Researcher: A phenylalanine on a strand is the only aromatic residue at this site on our target, archease. How does the starting minibinder meet it?

Target sequence: MRGIVTVHYETFEHESDIGIRGFGQTIEEAFENAAIALYSVMVNVGSIAPRDARTFSVTAPDRELLFVEWLNALLSLSDIEHMVFARFEVIISGMSLTGRAWGEHLDHLRHQPRVEIKAATYHMLSVKKEHDLFVAQCVVDV

Starting binder: DEEVVVREPNLRFVARPKRTRRGRPYLSVDLEGDGDASLEEAARRATELALARGYRPPLQEFIQPRRRQ

This is the structural model for those sequences.
Amino acid sequence: MRGIVTVHYETFEHESDIGIRGFGQTIEEAFENAAIALYSVMVNVGSIAPRDARTFSVTAPDRELLFVEWLNALLSLSDIEHMVFARFEVIISGMSLTGRAWGEHLDHLRHQPRVEIKAATYHMLSVKKEHDLFVAQCVVDV
Amino acid sequence: DEEVVVREPNLRFVARPKRTRRGRPYLSVDLEGDGDASLEEAARRATELALARGYRPPLQEFIQPRRRQ
Repeated sequence: MRGIVTVHYETFEHESDIGIRGFGQTIEEAFENAAIALYSVMVNVGSIAPRDARTFSVTAPDRELLFVEWLNALLSLSDIEHMVFARFEVIISGMSLTGRAWGEHLDHLRHQPRVEIKAATYHMLSVKKEHDLFVAQCVVDV
Repeated sequence: DEEVVVREPNLRFVARPKRTRRGRPYLSVDLEGDGDASLEEAARRATELALARGYRPPLQEFIQPRRRQ
């Protein structure tokens, strides 16, 4: 029997900002798990009930910029709807991404806000396959 | 700043340009009618028509939930 330690996402320190990584068997899964990392920086992500869905799309010239725009669209959506999200679906076709996010209105007591993220940035931006696993990462500006 | 209106047999929507509080531009896409088109198809078609009308990447489009019967 093999011992398996499955990491779906992680965060790391980068000077005064924070880096996030999402991992997956597909690029879509890596983007989805990176979104979990994004919200884990801002709130207690485990406290979010995935009740209400929102649908959106983004386009960008390449996969790395598409990843940045995926995260920035989620930040925009949270700002517009006053929501936080904990479950995600990504469909990528060419240079377009259709996303769905499930969450709820921000509850300052239950969600325990930590830090606001201003934007996903191009620093340490990478979307690549390593050892049969897709990894999507960038630094987010707090 | 101009609305984009689509009326096709299986897909009707209105896309309205808006901005977030930080000034980031986006399109608010309101699905209309009681067609059976998936949200993925609506998003893909909305993107396609926005590009045809001169919107350029990066482009964020938010699909409003259908509110019918």

Modeller: Every structure and outcome here is a computed prediction, with no experimental check. Binder F62 rests against that phenylalanine, F56, and the target's helical A73, S76 and I80. Binder L59 and E61 pair backbone to backbone with target T59 and S57, while a binder loop reaches the acidic D79 and E116.

Researcher: Would swapping the start for the Y26E candidate improve binding?

Modeller: No, it's a predicted setback. Y26, on binder strand 3, lies against target I80, and with glutamate the binder has no reliable placement. A charge is probably a poor substitute for a ring beside that hydrophobic side chain.

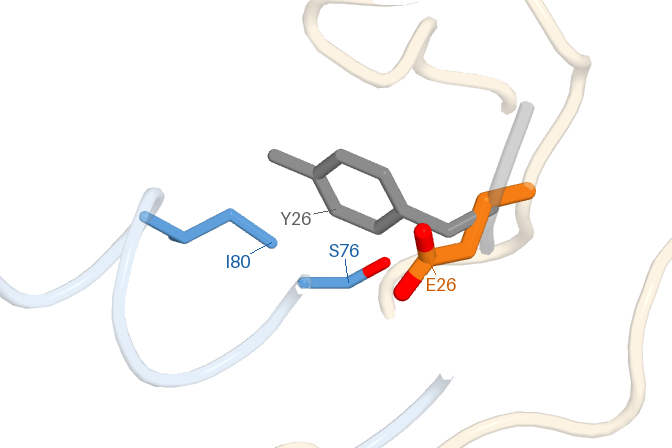
Y26E on the earlier pose near target S76 and I80, with the old side chain gray, the new one orange and target residues blue. Throughout, dashed lines are the polar contacts of just the one model drawn; the text counts only contacts that most of the models share.

Researcher: What's your verdict on R22N with I63Y: help, hindrance or neither?

Modeller: A predicted hindrance. Binder loop residue R22 forms a salt bridge with target E116, and I63 on strand 4 grazes target T55 and F56. The candidate's position is uncertain. Losing the charge or enlarging the strand residue could be responsible.

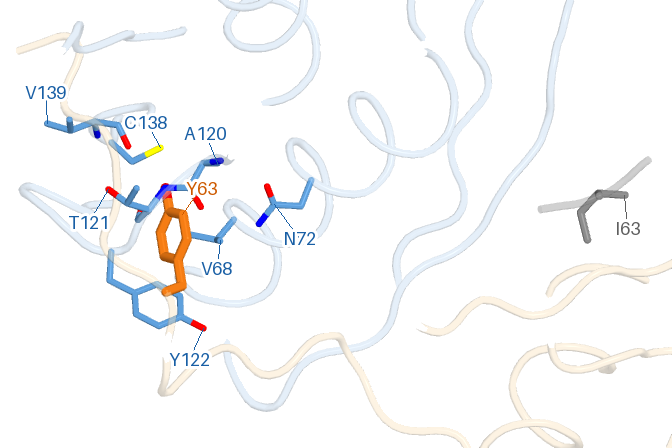
I63Y on the earlier pose, with target residues including V68, N72 and Y122.

Researcher: Any binding benefit from P9A with Q64D?

Modeller: None, it's a modelled liability. P9, in a binder loop, has no lasting target contact, and Q64 on strand 4 only brushes target E81. No dependable pose emerges, which those contacts don't explain.

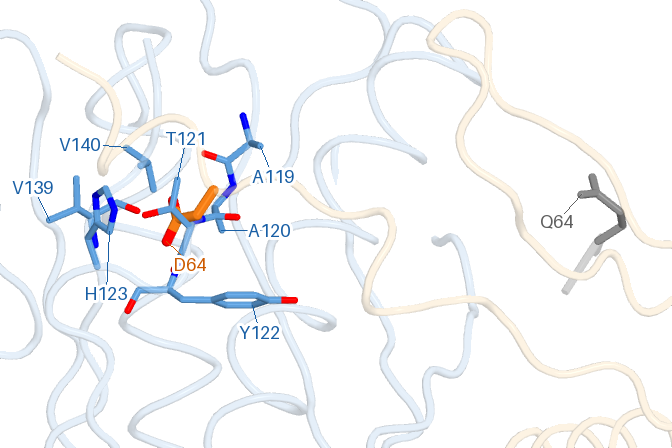
Q64D on the earlier pose, with target residues including Y122 and H123.

Researcher: Would switching to E61D with I63R be an improvement?

Modeller: No, a computed setback. Both sit on binder strand 4, where E61 pairs with target S57, and the candidate can't be placed with confidence. Aspartate generally suits strands poorly, though the arginine may also matter.

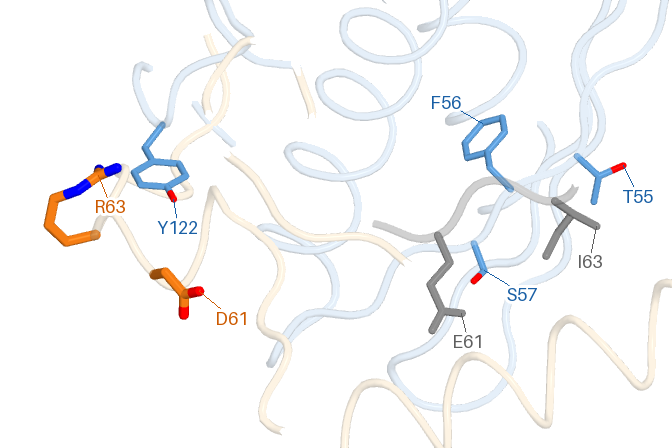
E61D and I63R on the earlier pose, with target T55, F56, S57 and Y122.

Researcher: Does R21S with I63N help, hinder or do neither?

Modeller: It's predicted to hinder. Binder loop residue R21 forms salt bridges with target D79 and E116, which serine cannot do, and asparagine makes position 63 polar. Either might explain why the pose becomes uncertain. The start remains the best design so far.

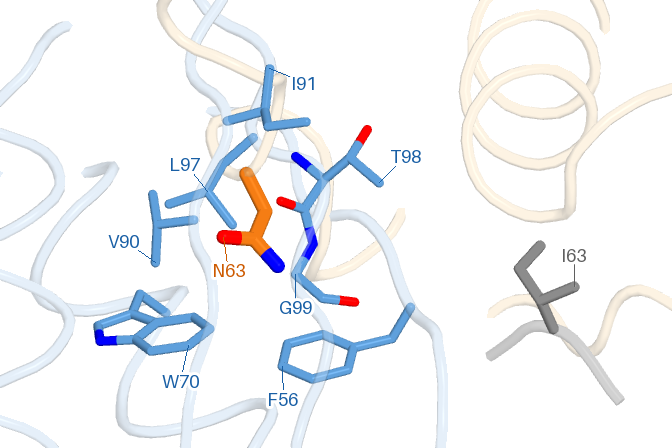
I63N on the earlier pose, with target residues including F56, I91 and T98.

Researcher: Any benefit from E61V alone?

Modeller: Yes, a large predicted benefit, making this the best design so far. Valine keeps the backbone hydrogen bond to target S57, while binder P57 and P65 gain contact with target A60 and R54. Its branched side chain favors strands, so it plausibly steadies the segment that pairs with the target.

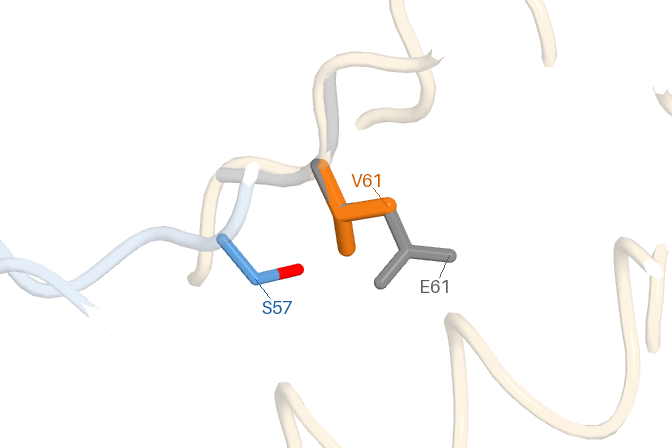
E61V beside target S57.

Researcher: Would adding D36L and T47R improve on that?

Modeller: No, it's a lateral change in the predictions, so neither is kept. Both lie on binder helix 1. Leucine meets target I91 and T98, where aspartate has no steady partner. Arginine retains threonine's hydrogen bond to target S57, adds one to its backbone and lies along V58 and T59. Losses may offset this: binder E40's salt bridge to R100, P57's contact with A60 and L59's pairing with T59.

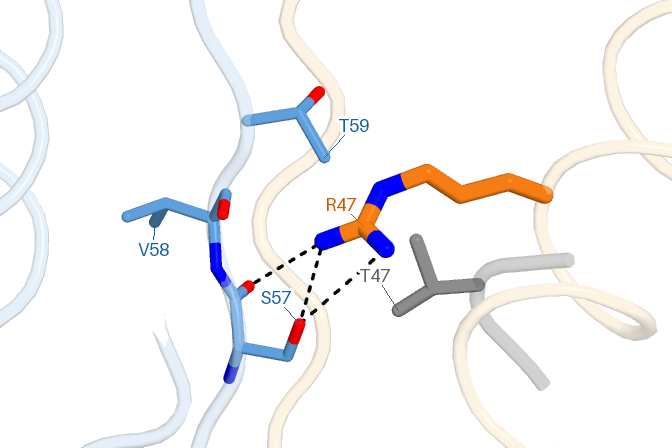
T47R with target S57, V58 and T59.

Researcher: Your verdict on L39I?

Modeller: A predicted hindrance. Both side chains sit against target T55 from binder helix 1, so the contacts offer no explanation.

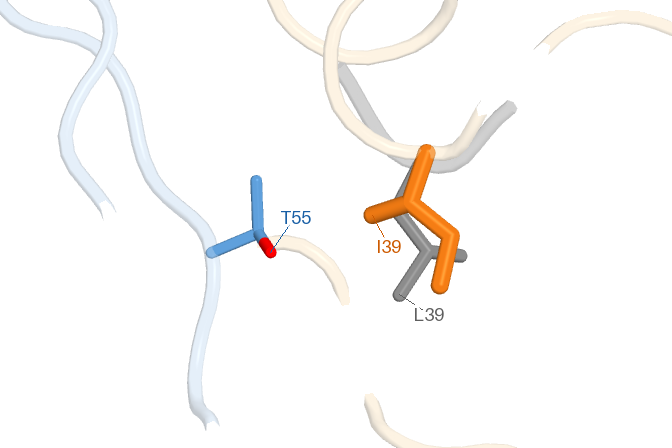
L39I beside target T55.

Researcher: Any benefit from L39I, E40Q and T47R together?

Modeller: Yes, a computed benefit, and this becomes the best design so far. On the binder helix, I39 stays against target T55, and R47 adds a hydrogen bond to the S57 backbone. Q40 gives up glutamate's salt bridge to target R100 and only skims I91 and T98, but binder D36 takes over that bridge. Binder Q60 gains a hydrogen bond to the N72 backbone, while T20, R22 and P57 lose some packing. Since L39I alone fares worse, the combination seems to matter, and no single change earns the credit.

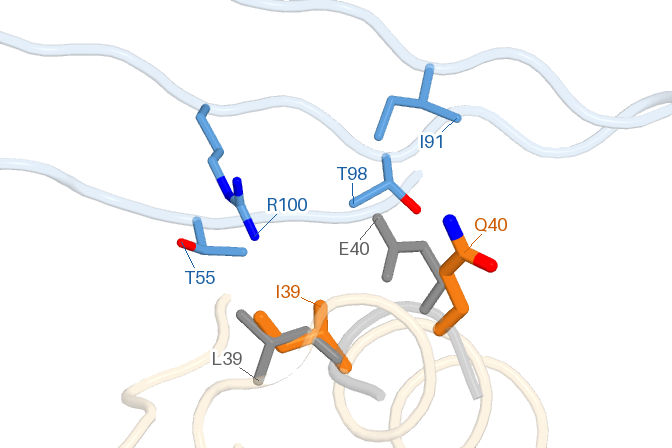
E40Q and L39I, with the old binder laid onto the new pose, near target T55, I91, T98 and R100.

Researcher: Would moving to V4I with D36L improve binding?

Modeller: Yes, a predicted improvement, and both carry forward. Position 4, on binder strand 1, has no steady target contact either way. L36 trades the R100 salt bridge for contact with target I91. That hydrophobic match is a plausible cause, but V4I could contribute through the binder's fold.

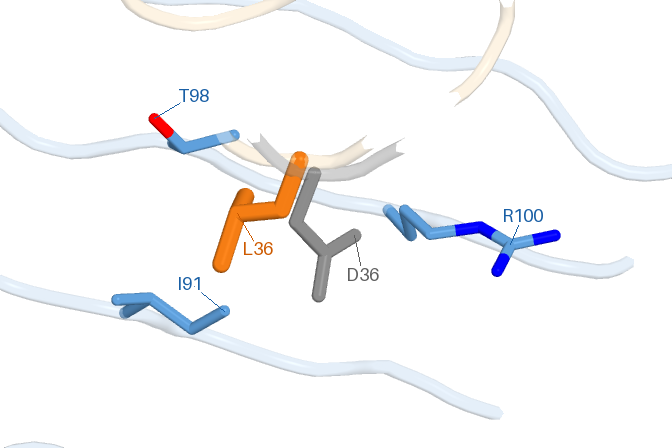
D36L with target I91, T98 and R100.

Researcher: Are R47I, V61D and I63R a help, a hindrance or neither?

Modeller: A large modelled hindrance. Binder R47 and V61 hydrogen-bond to the backbone of target S57, and I63 to that of T55. The candidate has no trustworthy pose. Isoleucine can't supply arginine's side-chain bond, and the new charges may unsettle the strand pairing.

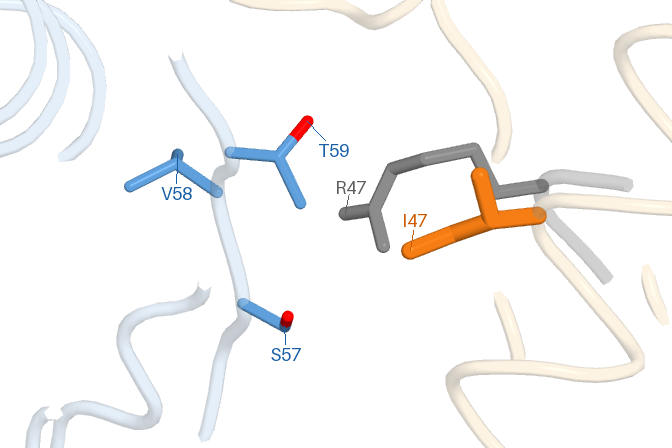
R47I on the earlier pose, with target S57, V58 and T59.

Researcher: Any benefit from E8D?

Modeller: No benefit and no harm is predicted, so E8 stays. On binder strand 1, neither acid makes sustained contact with the target.

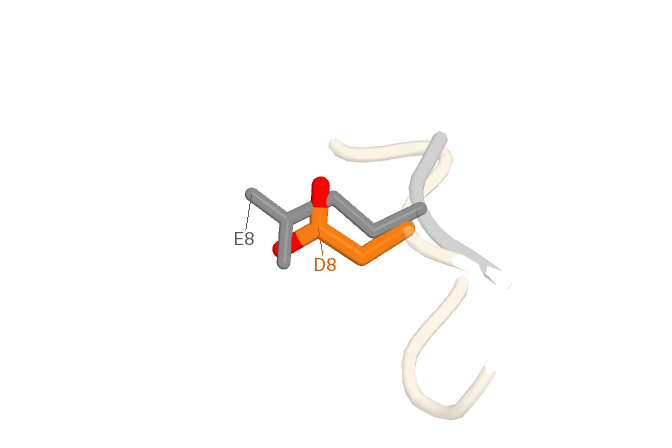
E8D, with no target residue close enough to draw.

Researcher: Would a candidate with T20F, R24H and I39Y improve on the best design so far?

Modeller: No, it's a large predicted setback. On binder strand 2, F20 presses on target D79 and I80, where threonine only grazes S76 and I80. H24 on strand 3 loses arginine's light touch on that helix, and Y39 still meets target T55. Binder R21 loses its D79 packing and E116 salt bridge, and Q60 its bond to N72. The ring at 20 may displace its neighbor, though the changes aren't separated.

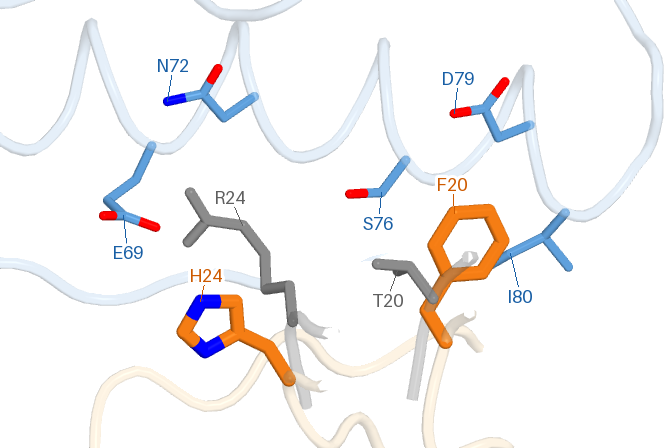
T20F and R24H with target E69, N72, S76, D79 and I80.

Researcher: What's the verdict on A43V with V61E?

Modeller: A large computed hindrance. V43 on the binder helix meets target S57 more fully than alanine does. E61 keeps the backbone pairing but lacks valine's packing on S57. Binder R47 and Q60 lose their bonds to the target backbone, although I63 gains contact with T55. This fits a preference for valine at 61, but A43V may share the blame.

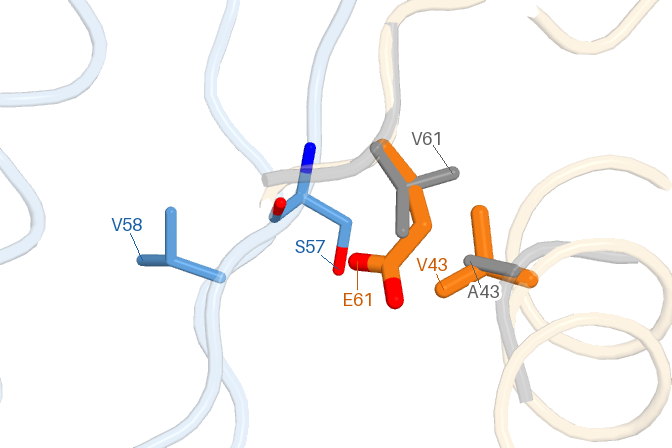
V61E and A43V with target S57 and V58.

Researcher: Any benefit from V61Q?

Modeller: None, it's a predicted liability. Again the pairing with target S57 survives without the packing, and binder I63 gains contact with T55. Binder R21 loses its bridge to E116, R22 its contact with K118, and R47 its bond to S57. Glutamine is neutral, so valine's advantage probably involves shape and strand preference as well as any effect of charge.

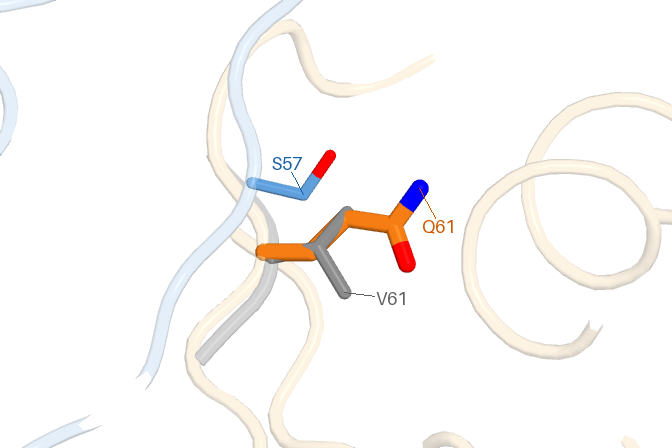
V61Q beside target S57.

Researcher: Would switching to T20N, R21Y and Q40S improve binding?

Modeller: No, a large setback is predicted. Binder N20 leans on target I80, S40 only brushes T98, and F62 loses contact with S76, though I63 gains T55. Y21 still touches target D79 but forfeits the salt bridges to D79 and E116. That lost charge is a likely contributor.

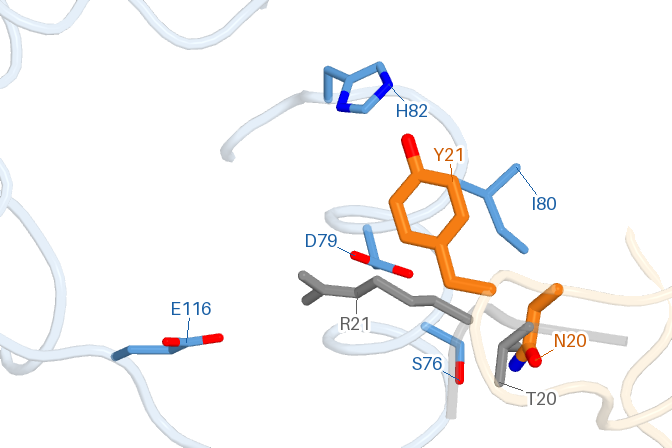
R21Y and T20N with target S76, D79, I80, H82 and E116.

Researcher: Is R24M a help, a hindrance or neither?

Modeller: Neither, really, as modelled, so R24 stays. The arginine only skims target E69, N72 and S76, and methionine just S76, so there seems little to lose.

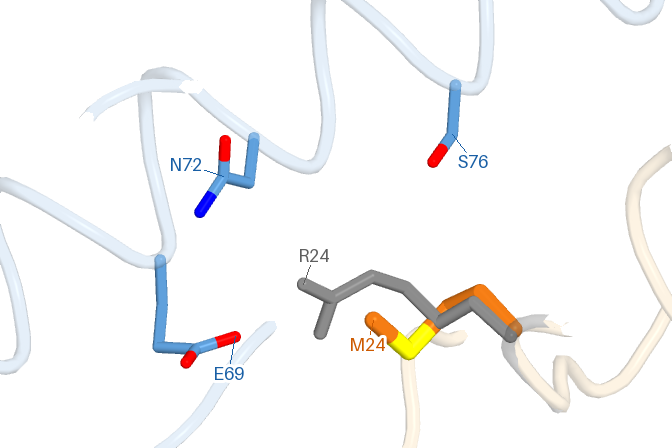
R24M with target E69, N72 and S76.

Researcher: Which design comes out best overall?

Modeller: The one carrying V4I, D36L, L39I, E40Q, T47R and E61V. Its predicted binding is far better than the start's, and its interface is confidently modelled.

Final binder: DEEIVVREPNLRFVARPKRTRRGRPYLSVDLEGDGLASIQEAARRARELALARGYRPPLQVFIQPRRRQ

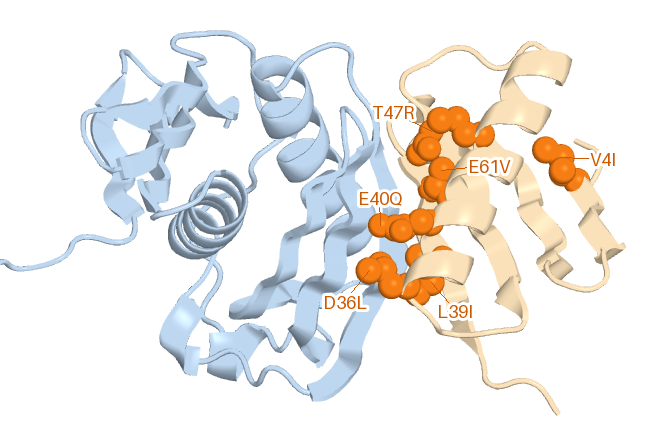
The whole final complex, with the target pale blue, the binder pale orange and side chains that differ from the start as orange spheres.

Researcher: So what does this target want from a binder?

Modeller: The predictions favor a strand that pairs with target T55 and S57 through binder I63 and V61, with valine at 61 the best-supported choice. Between them, aromatic F62 sits against target F56, A73, L77 and I80, while polar Q60 hydrogen-bonds to N72 and S76. They also favor binder Y26 against I80, and arginines at 21 and 22 facing target D79 and E116. On the binder helix, hydrophobic L36 and I39 meet target I91 and T55, and R47 reaches the S57 backbone, though these help only within combinations here.

The predictions argue against glutamate at binder position 26 and acids or glutamine at 61. Less directly, since other changes accompany them, they discourage removing the loop arginines, replacing I63, or putting bulky rings at 20 and 39.